# Reshaping a nanobody against an Hpt domain

An aspartate stands out on one helical face of the Hpt domain-containing protein from uncultured Desulfovibrio sp., its negative charge lying near a valine, a leucine and two threonines. This face was the nanobody's binding site.

Target sequence: MGEHFLDVKEALPRVGGNETLYRKLLGTFMEDERETAVQVEGALRNDDRDTAWKLVHNLKGAAANLGAKPLASAAFELEMAIRAGADTAALLGRFSRTLTDTLVAMATYRSA

Starting nanobody: EVQLVESGGGLVQAGGSLRLSCVASGITLSSYGMAWYRQPPGNERDWVATIGVEITKYADSVKGRFTVSRDNAKNTLYLQMNSLEPEDTATYYCWDIIRNIWGQGTLVTVSS

All structures were predicted, and every effect on binding was computed from the modelled interface, not measured. Numbering is sequential along each chain rather than by an antibody scheme.

Initially, the binder's CDR2 lay against that aspartate, target Asp101, its CDR3 reached target Arg34, Val104 and Ala107, and its framework met target Thr108 and Ser111. Each round applied substitutions to the parent, the best design so far.

## Round 1: p.Glu54Asn

Should p.Glu54Asn be adopted, the prediction ran, the target would be held about equally tightly. Binder Glu54, in CDR2, had packed against target Phe5 and made a backbone hydrogen bond to Asp101, but placed two negative charges close together. Neutral asparagine kept that bond and added another to Asp101, while losing Phe5. These effects may have cancelled, and the parent stayed.

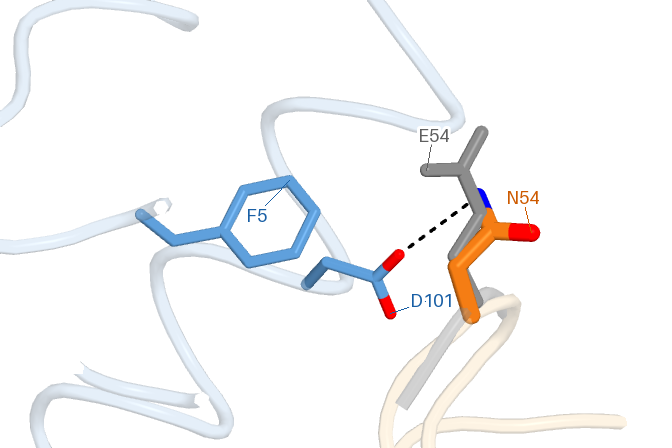
The p.Glu54Asn substitution beside target Phe5 and Asp101, with the old side chain gray, the new one orange and target residues blue. Only one of the repeated predictions is pictured each time, with dashes for its possible hydrogen bonds; the discussion ignores those that don't recur across predictions.

## Round 2: p.Val53Ile + p.Ile98Val

Taken together, p.Val53Ile + p.Ile98Val appeared to favor binding in the model. In CDR2, the larger Ile53 retained valine's packing against target Arg97, Thr100 and Asp101, and its backbone bond to Asp101. In CDR3, Val98 gave up a backbone bond to target Arg34 and only grazed Thr100, while binder Ile97 gained target Leu103. Neither substitution could be credited alone, and both entered the new parent.

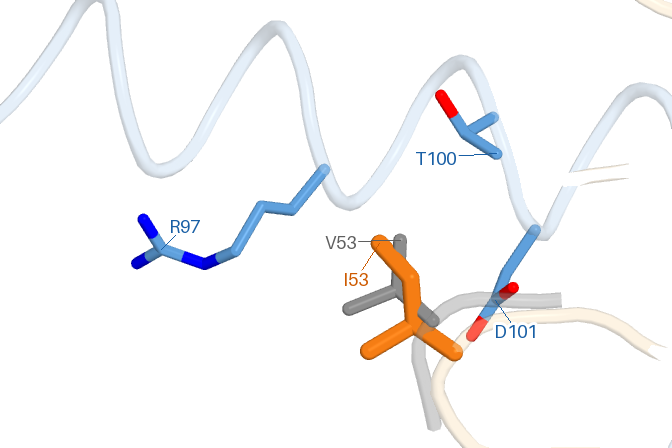
The p.Val53Ile substitution with target Arg97, Thr100 and Asp101.

## Round 3: p.Gly52Phe + p.Ile97Trp

With p.Gly52Phe + p.Ile97Trp, predicted binding weakened sharply. Binder Gly52 had skimmed target Asp101 and Val104, while Ile97 had nestled against target Leu103, Val104 and Ala107, its backbone bonded to Arg34. The variant could not be placed reliably. Either aromatic ring may have been too bulky, and the pair was dropped.

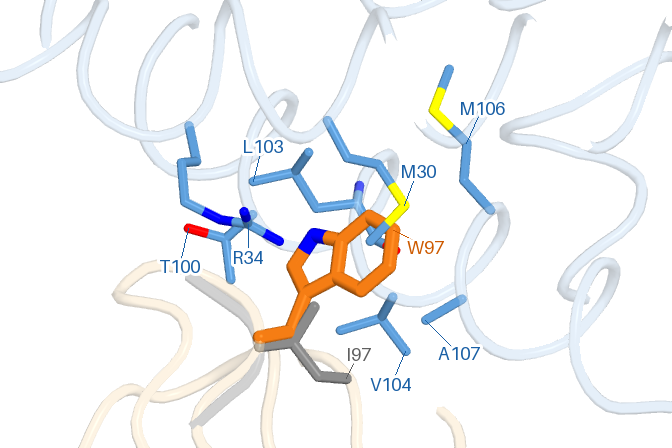
The p.Ile97Trp substitution, overlaid on the parent's pose, near target Arg34, Leu103, Val104 and Ala107.

## Round 4: p.Gly52Asn + p.Ile53Val

Swapping in p.Gly52Asn + p.Ile53Val left a far weaker predicted binder, with no trustworthy pose. Valine had already been accommodated at binder position 53 in the starting design, so suspicion fell on Asn52, which added a side chain close to target Asp101 and Val104. The parent was kept.

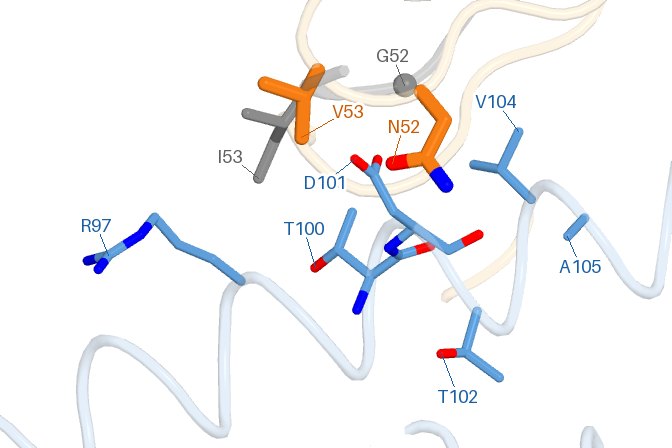
Both p.Gly52Asn and p.Ile53Val, overlaid on the parent's pose, near target Arg97, Thr100, Asp101 and Val104.

## Round 5: p.Ile51Arg + p.Ile55Met

Were p.Ile51Arg + p.Ile55Met adopted, the target was expected to be held much more weakly. In CDR2, Ile51 had hardly reached target Val104, whereas Ile55 had packed against target Met1, Gly2, Phe5, Val104 and Ala105. No convincing complex emerged. The new charge or the more flexible methionine could have been responsible, and neither was retained.

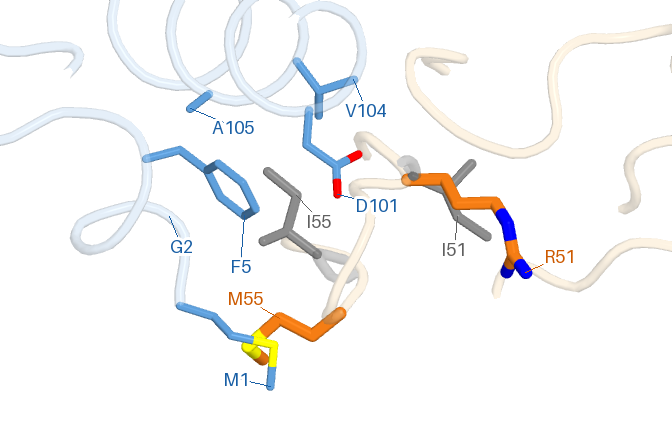
Both p.Ile51Arg and p.Ile55Met, overlaid on the parent's pose, with target Met1, Phe5, Val104 and Ala105.

## Round 6: p.Ile53Thr

Taken on its own, p.Ile53Thr appeared to disfavor binding strongly in the prediction, and was discarded. Isoleucine had rested on target Arg97, Thr100 and Asp101, but threonine gave no dependable pose. Because threonine resembles the tolerated valine in shape, its polar hydroxyl was a likelier problem than its size.

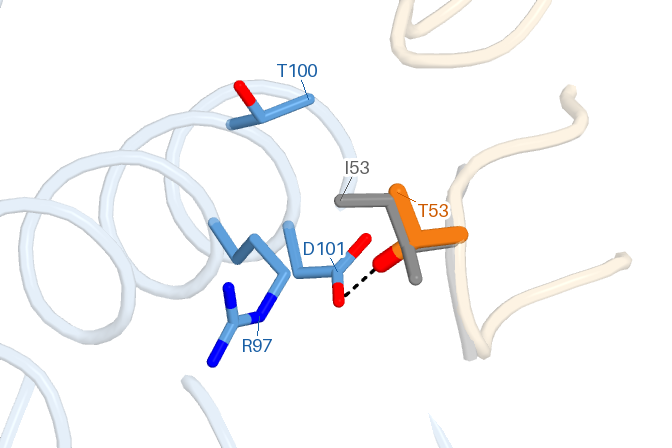
The p.Ile53Thr substitution with target Arg97, Thr100 and Asp101.

## Round 7: p.Ile53Pro

With p.Ile53Pro, modelled binding weakened. Proline still packed against target Thr100 and Asp101, but lost Arg97 and the backbone hydrogen bond to Asp101, consistent with its compact ring and lack of an amide hydrogen. Binder Ile55 picked up Asp101, apparently without compensating. Ile53 stayed.

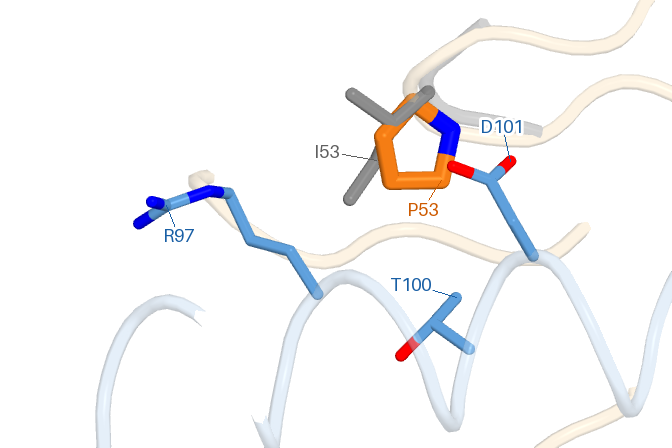
The p.Ile53Pro substitution with target Arg97, Thr100 and Asp101.

## Round 8: p.Glu54Leu + p.Ile97Leu

Swapping in p.Glu54Leu + p.Ile97Leu made the nanobody a much weaker binder by prediction. The pair removed the binder's acid beside target Asp101 and shifted the side-chain branch that faced target Leu103, Val104 and Ala107. With no reliable pose, their effects could not be separated here, and the parent stood.

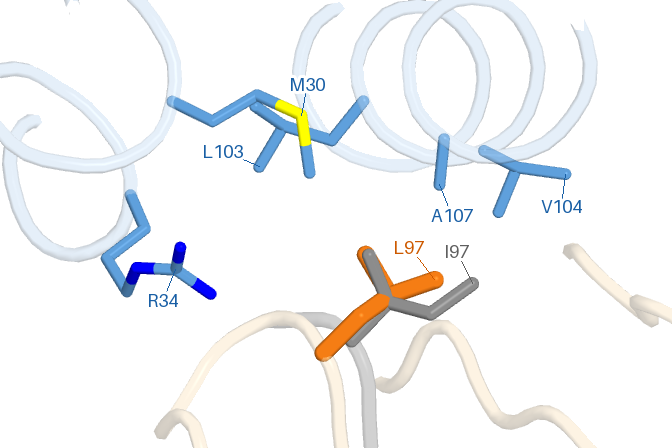
The p.Ile97Leu substitution among target Met30, Arg34, Leu103, Val104 and Ala107.

## Round 9: p.Glu54Leu

Should p.Glu54Leu be adopted alone, the model indicated, the target would be held more weakly, so it was set aside. Leucine kept the packing on target Phe5 and the backbone bond to Asp101. Removing the repulsion was evidently insufficient, perhaps because a hydrocarbon is a poor neighbor for a carboxylate. This milder loss suggested that Leu97 had contributed in round 8.

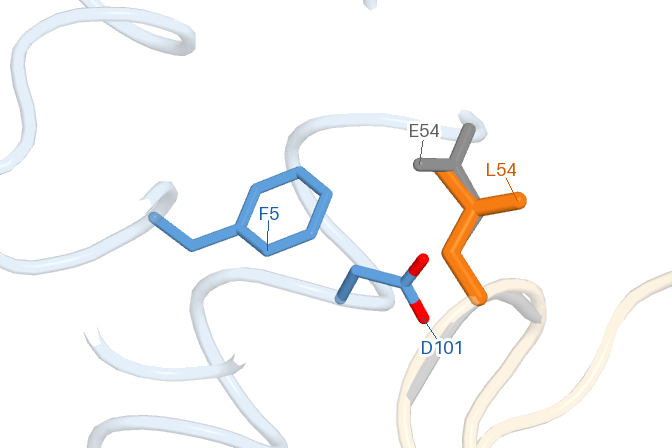
The p.Glu54Leu substitution beside target Phe5 and Asp101.

## Round 10: p.Glu54Asn

Taken on its own in the current parent, p.Glu54Asn appeared to favor predicted binding and was carried forward. Asparagine removed the like-charge pairing while staying polar and keeping the backbone bond to target Asp101. Unlike in round 1, it also retained target Phe5, a possible reason for the different result. Packing against Asp101 passed from binder Ile53 to Ile55. A substitution's value can depend on its background.

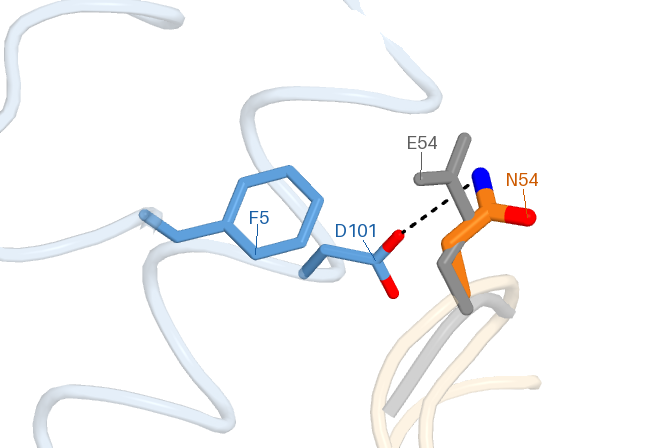
The p.Glu54Asn substitution beside target Phe5 and Asp101.

## Round 11: p.Ile51Glu

With p.Ile51Glu, computed binding fell steeply and the pose became uncertain. Binder Ile51 had only brushed target Val104, so lost contacts did not explain this. The position usually points into a nanobody's core, where a charge might unsettle CDR2, as arginine may have in round 5. Isoleucine was kept.

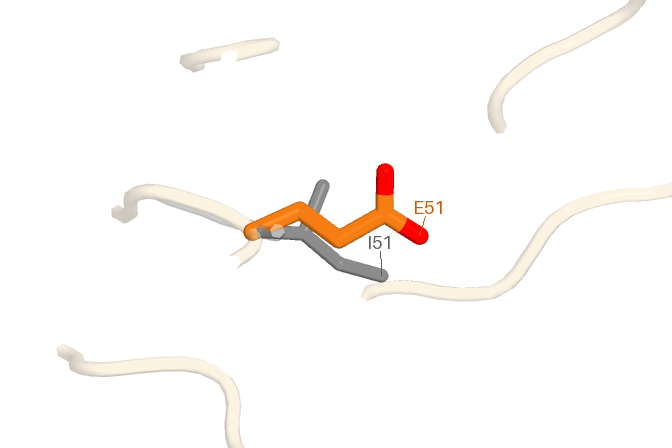
The p.Ile51Glu substitution, overlaid on the parent's pose, with no target residue near enough to draw.

## Round 12: p.Gly33Leu + p.Gly52Ser

Swapping in p.Gly33Leu + p.Gly52Ser was predicted to leave a far weaker binder. Gly33 in CDR1 had lightly touched target Thr100 and Val104, and Gly52 had lightly touched target Asp101 and Val104. The variant had no credible pose. Either added side chain might have obstructed a close approach, and both glycines remained.

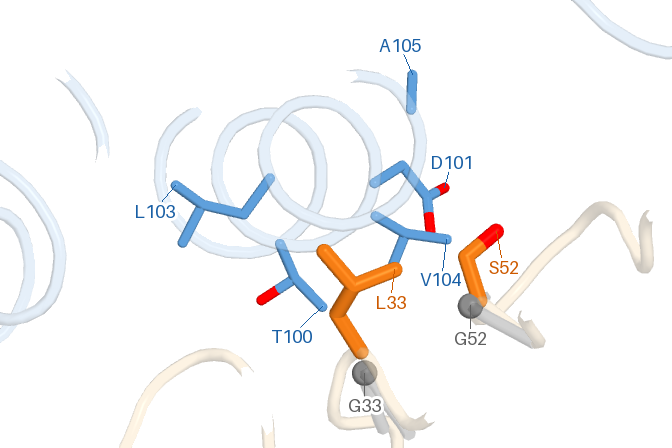
Both p.Gly33Leu and p.Gly52Ser, overlaid on the parent's pose, near target Thr100, Asp101 and Val104.

## Round 13: p.Tyr32Ala

Were p.Tyr32Ala adopted, the target was expected to be held more tightly. This CDR1 residue only grazed target Thr100, before and after. Elsewhere, binder Val98 gained packing on target Leu103, while binder Tyr37 lost its packing on target Ser111. Removing the ring may have let the loops settle differently. The variant became the parent.

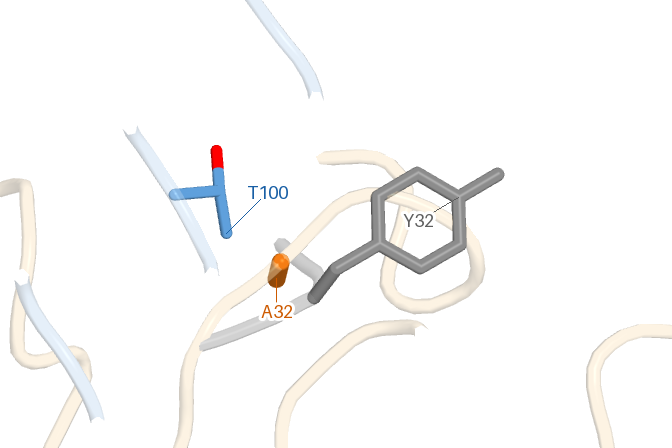
The p.Tyr32Ala substitution near target Thr100.

## Round 14: p.Ala32His

Taken on its own, p.Ala32His appeared to disfavor binding in the model. Histidine also made little contact with target Thr100. Binder Ser31 gained a backbone bond to that threonine and Ile55 reached target Gly2, but Val98 lost target Leu103. As with tyrosine, a ring here seemed to cost that hydrophobic contact indirectly, and alanine stayed.

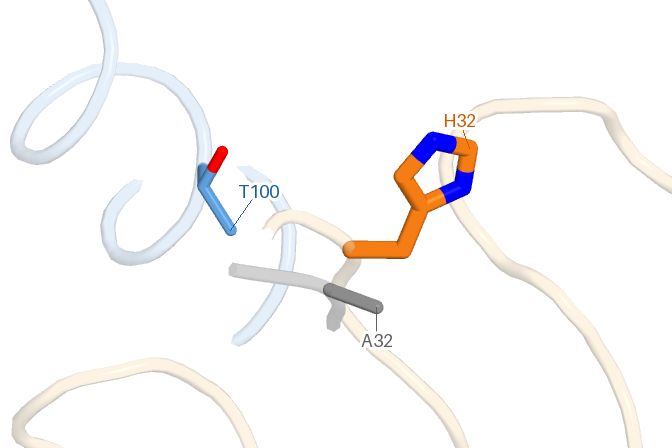
The p.Ala32His substitution near target Thr100.

## Round 15: p.Val98Ile

With p.Val98Ile, predicted binding held roughly steady. Isoleucine kept valine's packing on target Thr100 and Leu103, and added packing and a backbone bond at Arg34, while binder Lys57 lost target Met1. Val98 was retained. The tie hinted that Ile53 had mattered more in round 2, though the background had since changed.

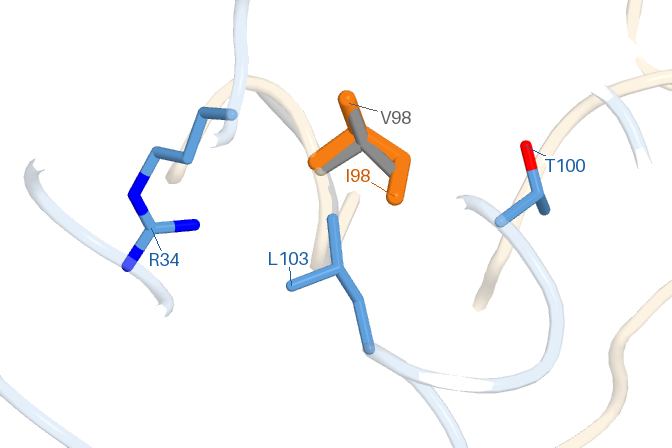
The p.Val98Ile substitution with target Arg34, Thr100 and Leu103.

## Round 16: p.Ile55Ser

Swapping in p.Ile55Ser left a much weaker binder in the calculation, with no dependable placement. Binder Ile55 had bridged target Phe5, Asp101, Val104 and Ala105. Small, polar serine probably could not fill this largely hydrophobic patch, and it was not adopted.

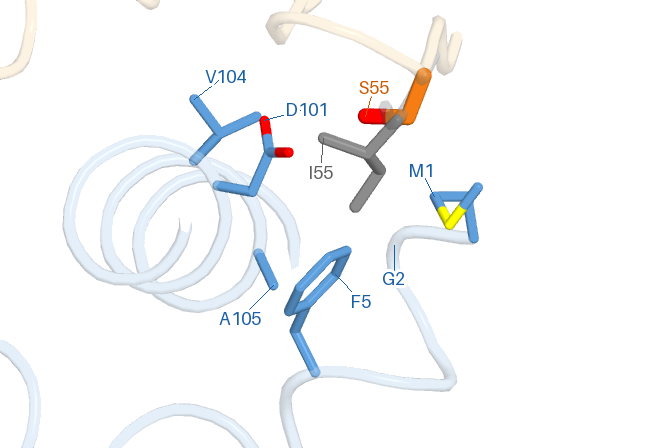
The p.Ile55Ser substitution among target Phe5, Asp101, Val104 and Ala105.

## Round 17: p.Ile53Ser + p.Asn54Gln

Should p.Ile53Ser + p.Asn54Gln be adopted, the model suggested, the target would be held far more weakly. Both parent residues had made backbone bonds to target Asp101, and Ile53 had packed against target Arg97 and Thr100. No reliable pose remained. Serine echoed the polar threonine of round 6, but the longer glutamine could also have contributed. Both were dropped.

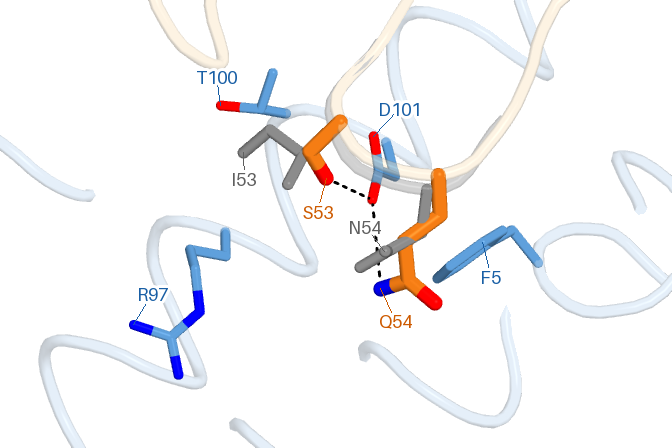
Both p.Ile53Ser and p.Asn54Gln with target Phe5, Arg97, Thr100 and Asp101.

## Round 18: p.Thr50Glu + p.Ile55Arg

Taken together, p.Thr50Glu + p.Ile55Arg appeared strongly unfavorable for predicted binding, and the variant could not be positioned with certainty. Thr50 in CDR2 had hydrogen-bonded to target Thr108, and Ile55 had covered target Phe5 and Val104. Either long, charged replacement might have been costly to bury, so the parent stood.

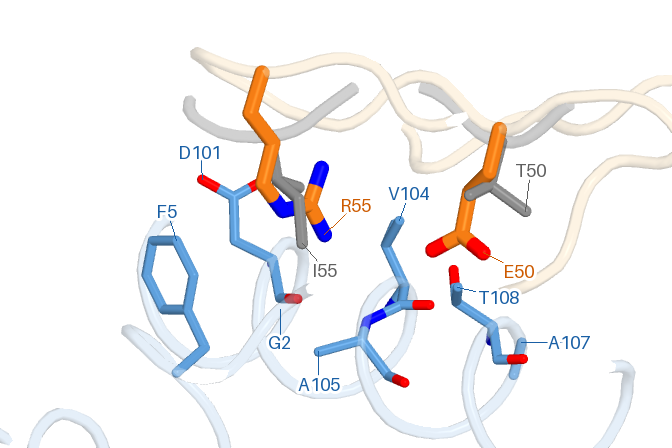
Both p.Thr50Glu and p.Ile55Arg, overlaid on the parent's pose, with target Phe5, Asp101, Val104 and Thr108.

## Round 19: p.Gly52His

With p.Gly52His, modelled binding weakened greatly, no convincing pose was found, and glycine was kept. This isolated the position changed alongside others in rounds 3, 4 and 12. The slight contact between binder Gly52 and target Asp101 and Val104 probably reflected a gap too tight for a side chain, or a backbone shape that needs glycine.

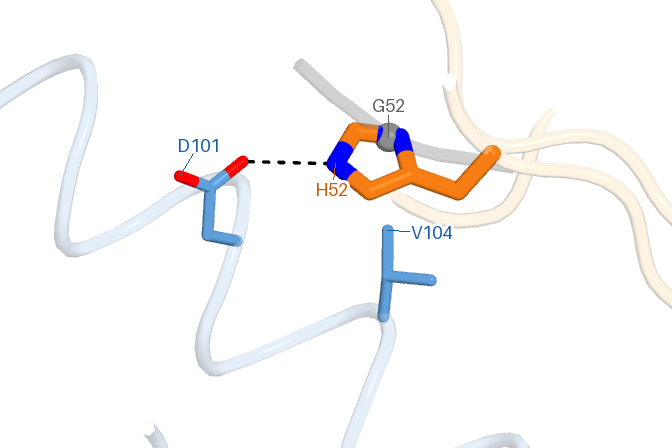
The p.Gly52His substitution beside target Asp101 and Val104.

## The resulting design

The best design came from round 13 and carried p.Tyr32Ala + p.Val53Ile + p.Glu54Asn + p.Ile98Val. Its interface was modelled with confidence, and it was predicted to bind far better than the starting nanobody.

Final sequence: EVQLVESGGGLVQAGGSLRLSCVASGITLSSAGMAWYRQPPGNERDWVATIGINITKYADSVKGRFTVSRDNAKNTLYLQMNSLEPEDTATYYCWDIVRNIWGQGTLVTVSS

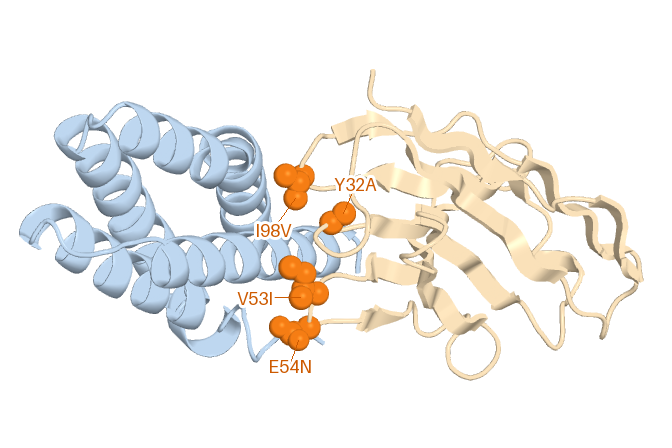
The final complex, with the target pale blue, the binder pale orange and side chains differing from the start as orange spheres.

## What this target wants from a binder

The predictions favored a CDR2 fitted closely around target Asp101, with backbone hydrogen bonds from binder positions 53 and 54. Position 53 suited a branched hydrophobe such as isoleucine, reaching target Arg97 and Thr100. Position 54 suited neutral, polar asparagine, depending on background, and Ile55 covered the patch around target Phe5 and Val104.

In CDR3, Ile97 and either valine or isoleucine at 98 supplied hydrophobic packing around target Leu103, aided, it seemed, by a small residue at CDR1 position 32. Binder Tyr37, Trp47, Trp95, Lys57 and Asn100 also made contacts but were never varied, and Thr50, bonded to target Thr108, was never changed alone.

The predictions argued against replacing binder Gly52, putting a charge at 51, using proline or a small polar residue at 53, placing leucine at 54 or serine at 55, and restoring a ring at 32. Less certainly, since these were changed only in pairs, they favored leaving Gly33 and Ile97 as they were.